Student: The target is a metal-binding protein from Natrialbaceae, possibly one domain of it: MRRDELINLHALLREIRGAMADRGDVHPEAFAAYDHQRTRPMHVHRAKRDHKRAVRLLLWGIVRSITVETEVPAPRQ

The starting design is a 72-residue minibinder: MSEFEKQLKEFAERYKGYSLDELVELIVDKIGSIVPAIGLPPSAFSESTREILRELAREVLEEIIEEMKNAQ

Predicted starting complex, target first:
Amino acid sequence: MRRDELINLHALLREIRGAMADRGDVHPEAFAAYDHQRTRPMHVHRAKRDHKRAVRLLLWGIVRSITVETEVPAPRQ
Amino acid sequence: MSEFEKQLKEFAERYKGYSLDELVELIVDKIGSIVPAIGLPPSAFSESTREILRELAREVLEEIIEEMKNAQ
């Protein structure tokens, strides 16, 4: 996995987070760790490990938010 | 019990019986459904991007599962 591929994924996941937030589908505390670290997709000179850590924290928040925002099948309608 | 622990328990119960690979695919598919909804081109979610996402989502899910074990 190359650094430029991680940067592209990092940027995509920030857009995904934004879209989920616009729908009210995020748990804001789930992204606290991501928001605390300073690596952003535009920081193309930062190390691969910095971008990988940022991506993992962003995914962590997205996965936690999916558990809150997943539609529960109604047992009856 | 903390709010995080409640969410992990609900996640585990909701997806009980799913393999790790099935959970990974659910995450990848959810993200993939949002890409066109926000006007991003198909190239933003290429097959190579999906493969990288699967790899990292698996790592994240493994960490979440380990966190649930340690929270007990």

Where do they meet?

Tutor: The binder's three helices lie against a largely helical surface. It includes the target's hydrophobic L9, I16, L59, W60 and V63, along with charged K52, R56 and R64. All structures and outcomes here are computed predictions, with nothing measured.

Student: The first step is F11M+Y15W, in the binder's first helix. F11 rests against the target's T67, while Y15 has no lasting contact.

Tutor: The pair ranks far better and becomes the baseline. M11 reaches the target's R64 as well as T67, and W15 lies against V63 and T67, hydrogen bonding to the latter. The larger ring probably fills unused space, though the replacements share the credit.

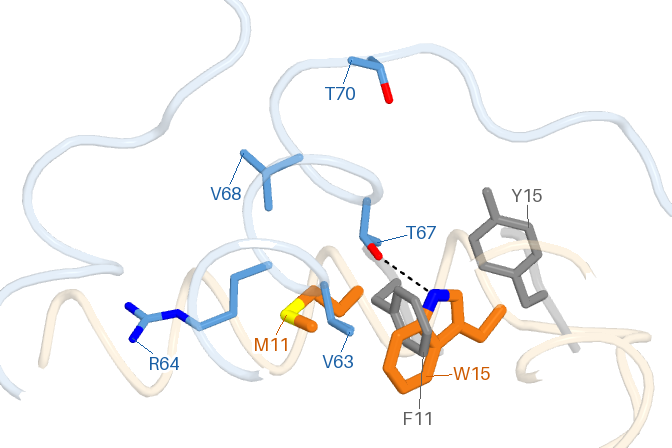
F11M+Y15W beside the target's V63, R64 and T67, with old side chains gray, new ones orange and target residues blue. The close-ups each come from a single predicted structure, whose polar contacts are dashed; the text counts only contacts that most of the models share.

Student: What about L53I+L56K in the third helix? L53 touches the target's L9 and L59, and L56 its M1 and K52.

Tutor: Far worse than the baseline. I53 keeps only L9, while K56 meets L59 but puts a positive charge near the target's K52. Lost packing and repulsion may both contribute.

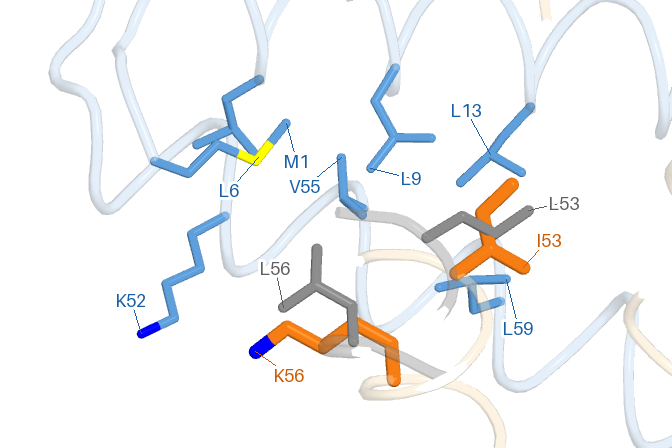
L53I+L56K with the target's M1, L9, K52 and L59.

Student: And F4L? That first-helix phenylalanine leans on the target's W60 and R64.

Tutor: It ranks worse. Leucine retains R64 but loses W60, suggesting that the aromatic ring is better at reaching the tryptophan.

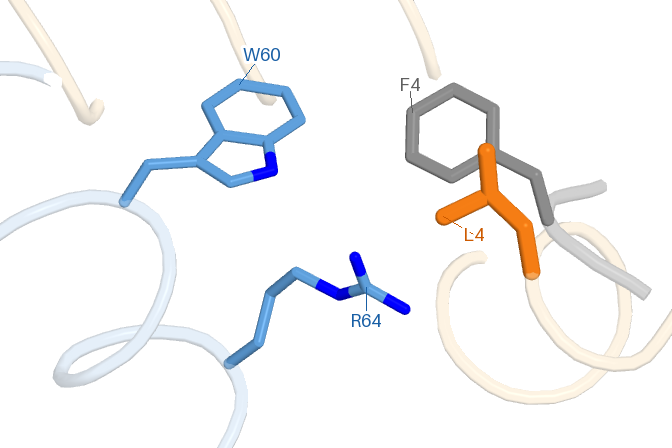
F4L with the target's W60 and R64.

Student: K16R changes a binder loop residue that makes no consistent contact.

Tutor: The ranking is about the same, so lysine stays. Arginine finds no partner either, and it preserves the charge.

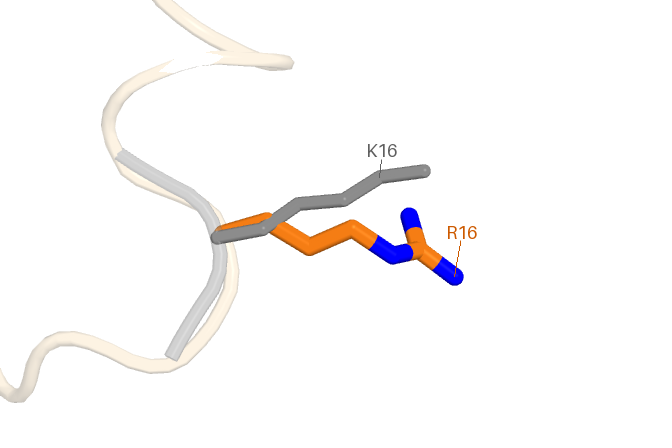
K16R, with no target residue near enough to draw.

Student: Next is W15Q+I52W. W15 sits on the target's V63 and T67, and I52, in the third helix, on M1 and E5.

Tutor: This ranks far worse. Q15 has no stable contact, W52 touches only M1, and the binder shifts position. Losing the ring at 15 is a plausible cause, but added bulk at 52 could matter too.

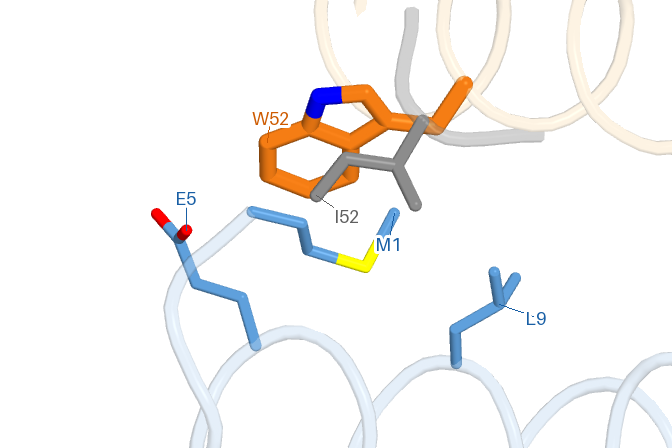
I52W with the target's M1, E5 and L9.

Student: How does L53N fare, replacing the leucine against the target's L9 and L59?

Tutor: Far worse. Asparagine only grazes L9, L13 and L59. A polar amide is probably a poor match for that cluster of leucines.

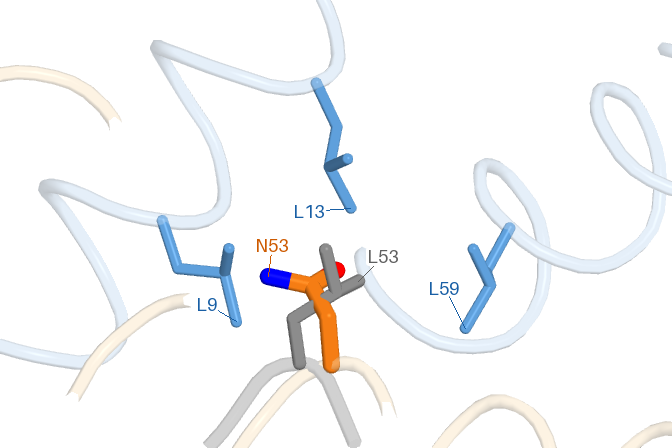
L53N with the target's L9, L13 and L59.

Student: Then K16D+E59K? K16 has no regular partner, and third-helix E59 forms salt bridges with the target's K52 and R56.

Tutor: Together they rank far worse. D16 just brushes the target's P75, and K59 loses the bridges. Lysine likely suits that positive patch poorly, although both charges flip at once, so the blame is uncertain.

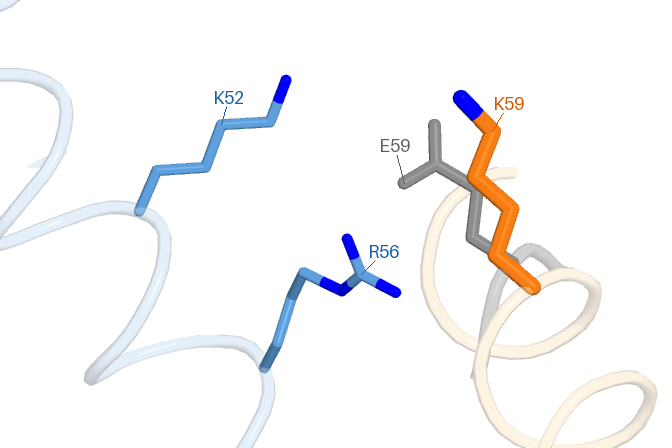
E59K with the target's K52 and R56.

Student: What does K16M do to that unpartnered loop position?

Tutor: The design ranks worse. Methionine makes no lasting contact either, and the binder's E63 stops resting on the target's W60. Positive charge at 16 may help, but the contacts offer no clear explanation.

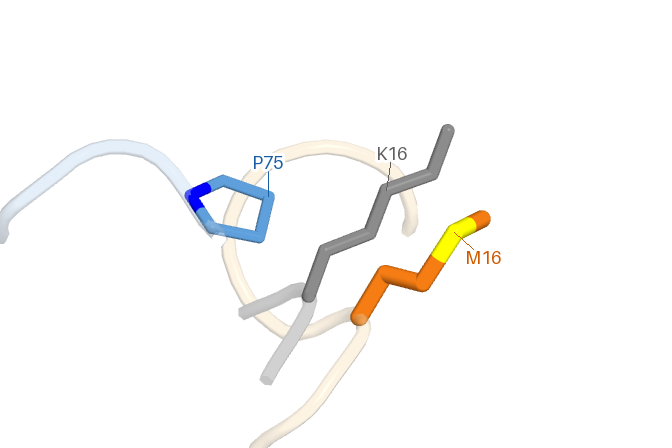
K16M with the target's P75.

Student: Now Q7I+V60P. In the first helix, Q7 hydrogen bonds to the target's H27 and R64 and touches V68. In the third, V60 nestles against R56, L59 and W60.

Tutor: The result is far worse. I7 keeps only V68, and P60 only W60. Isoleucine cannot make those hydrogen bonds, and proline tends to disrupt helices, so either could be responsible.

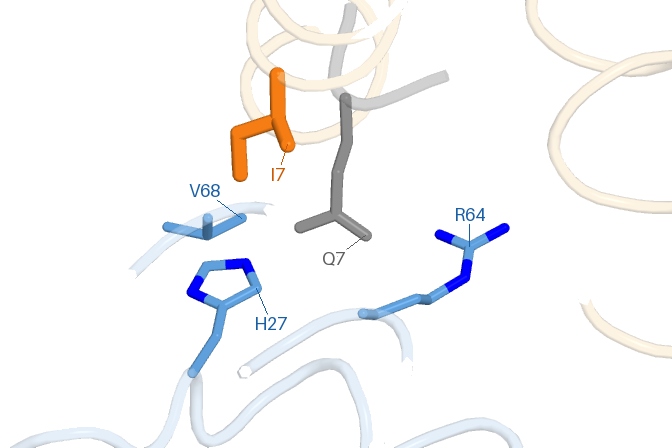
Q7I with the target's H27, R64 and V68.

Student: And K16L+E67D? K16 lacks a steady contact, while E67, late in the third helix, lies against the target's W60.

Tutor: That combination ranks far worse. L16 stays unengaged, and the shorter D67 hardly reaches W60. Reduced cover of the tryptophan may hurt, but so may losing the lysine.

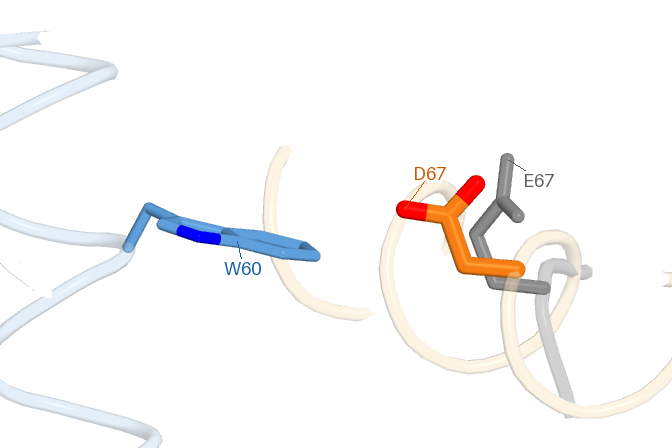
E67D with the target's W60.

Student: What about Q7R, replacing the glutamine that bonds to the target's H27 and R64?

Tutor: It ranks worse. R7 gains a salt bridge with the target's E29 but gives up H27, R64 and V68. A long, positive side chain seems ill suited beside R64.

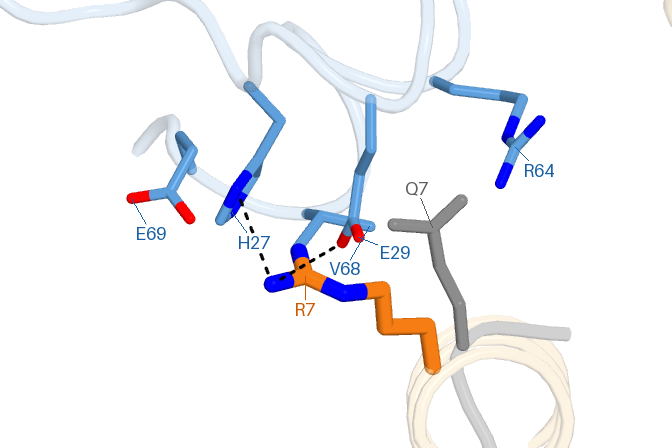
Q7R with the target's H27, E29, R64 and V68.

Student: L53V puts valine where leucine meets the target's L9 and L59.

Tutor: Worse than the baseline. Valine holds L9 and loses L59, as isoleucine does. Being hydrophobic appears insufficient here without leucine's shape and reach.

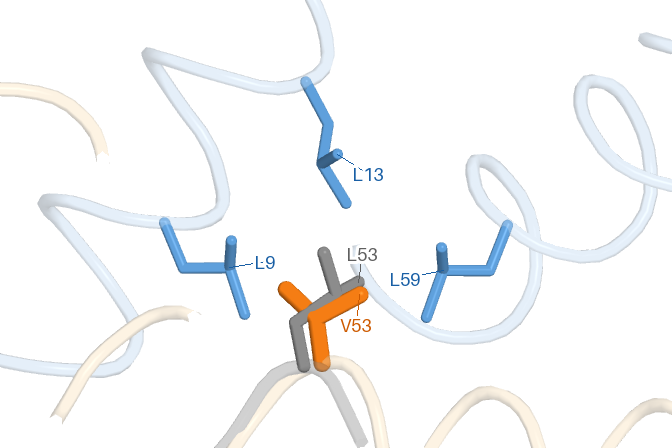
L53V with the target's L9, L13 and L59.

Student: How about E63G? This third-helix glutamate makes a salt bridge with the target's R56, and both touches and hydrogen bonds to W60.

Tutor: The ranking gets worse. Glycine keeps none of those interactions, and its flexibility may also loosen the helix.

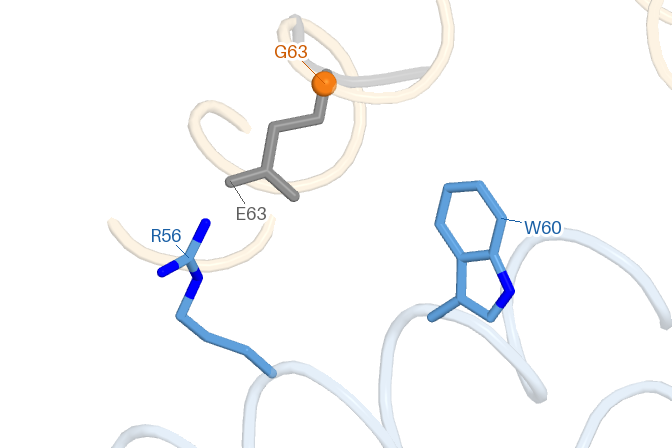
E63G with the target's R56 and W60.

Student: And I52T, where isoleucine contacts the target's M1 and E5?

Tutor: There is essentially no change, and the baseline keeps isoleucine. Threonine touches M1 and L9, so this spot apparently tolerates a smaller, more polar residue.

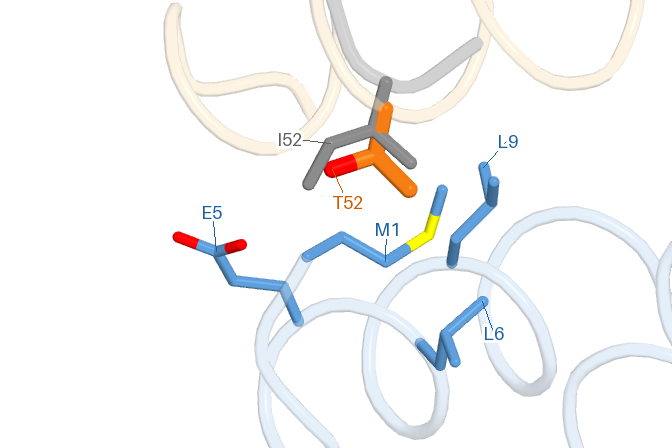
I52T with the target's M1, E5 and L9.

Student: I34V is in the second helix, where I34 presses on the target's I16 and M20.

Tutor: It ranks worse. Valine retains I16 but falls short of M20, so the missing carbon probably leaves that hydrophobic patch less well filled.

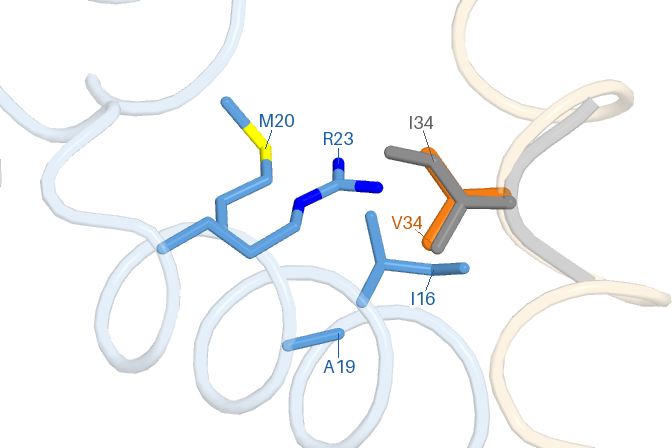
I34V with the target's I16 and M20.

Student: Then A44S+V60Q? A44, in a loop, skims the target's L12, and V60 sits against R56, L59 and W60.

Tutor: These rank far worse. S44 still only skims L12, while Q60 hydrogen bonds to R56 but loses the close packing. I suspect position 60, though neither replacement appears alone.

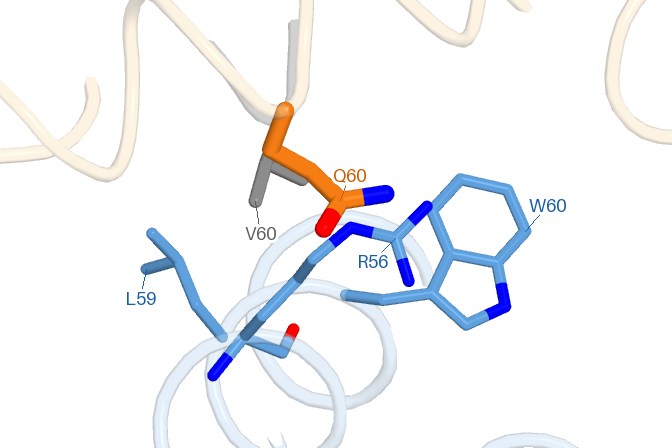
V60Q with the target's R56, L59 and W60.

Student: What happens with Q7D? The glutamine hydrogen bonds to the target's H27 and R64 and lies against R64 and V68.

Tutor: It ranks better and becomes the baseline. Aspartate keeps the H27 bond and the packing, and forms a salt bridge with R64. Complementing that positive charge is the likely benefit, consistent with arginine doing worse here.

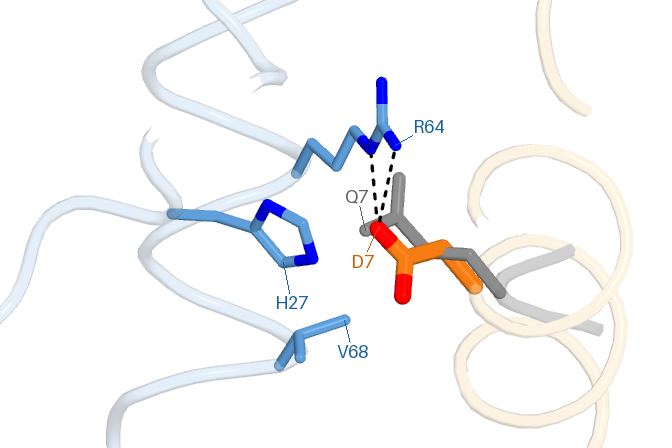
Q7D with the target's H27, R64 and V68.

Student: Which design is best overall?

Tutor: The one carrying Q7D+F11M+Y15W, which ranks far better than the start and has a confidently predicted interface: MSEFEKDLKEMAERWKGYSLDELVELIVDKIGSIVPAIGLPPSAFSESTREILRELAREVLEEIIEEMKNAQ

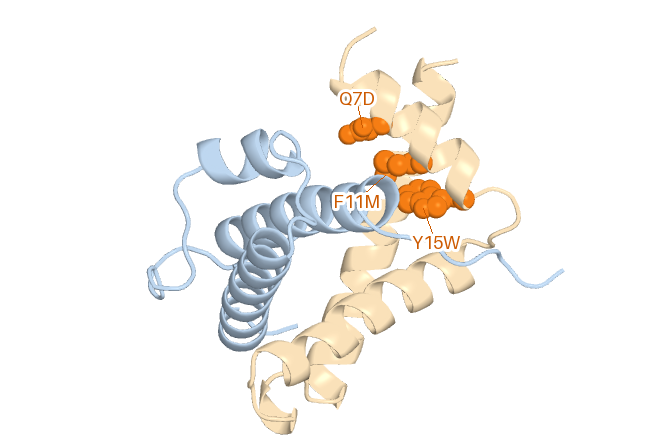
The whole final complex, with the target pale blue, the binder pale orange and side chains that differ from the start as orange spheres.

Student: So what does this target want from a binder?

Tutor: The predictions favor close hydrophobic packing: binder F4 on the target's W60, I34 on I16 and M20, L53 between L9 and L59, and, judging from paired replacements, V60 against L59 and W60, with M11 and W15 over R64, T67 and V63. They also favor acidic partners for the target's positive residues: D7 for R64, E63 for R56, and probably E59 for K52 and R56.

Binder position 52 accepts threonine, and 16 does best with lysine or arginine. The predictions argue against smaller side chains at 4, 34, 53 and 63, polar ones at 53 and probably 60, proline in the third helix, and positive charge at 7 and probably at 56 and 59.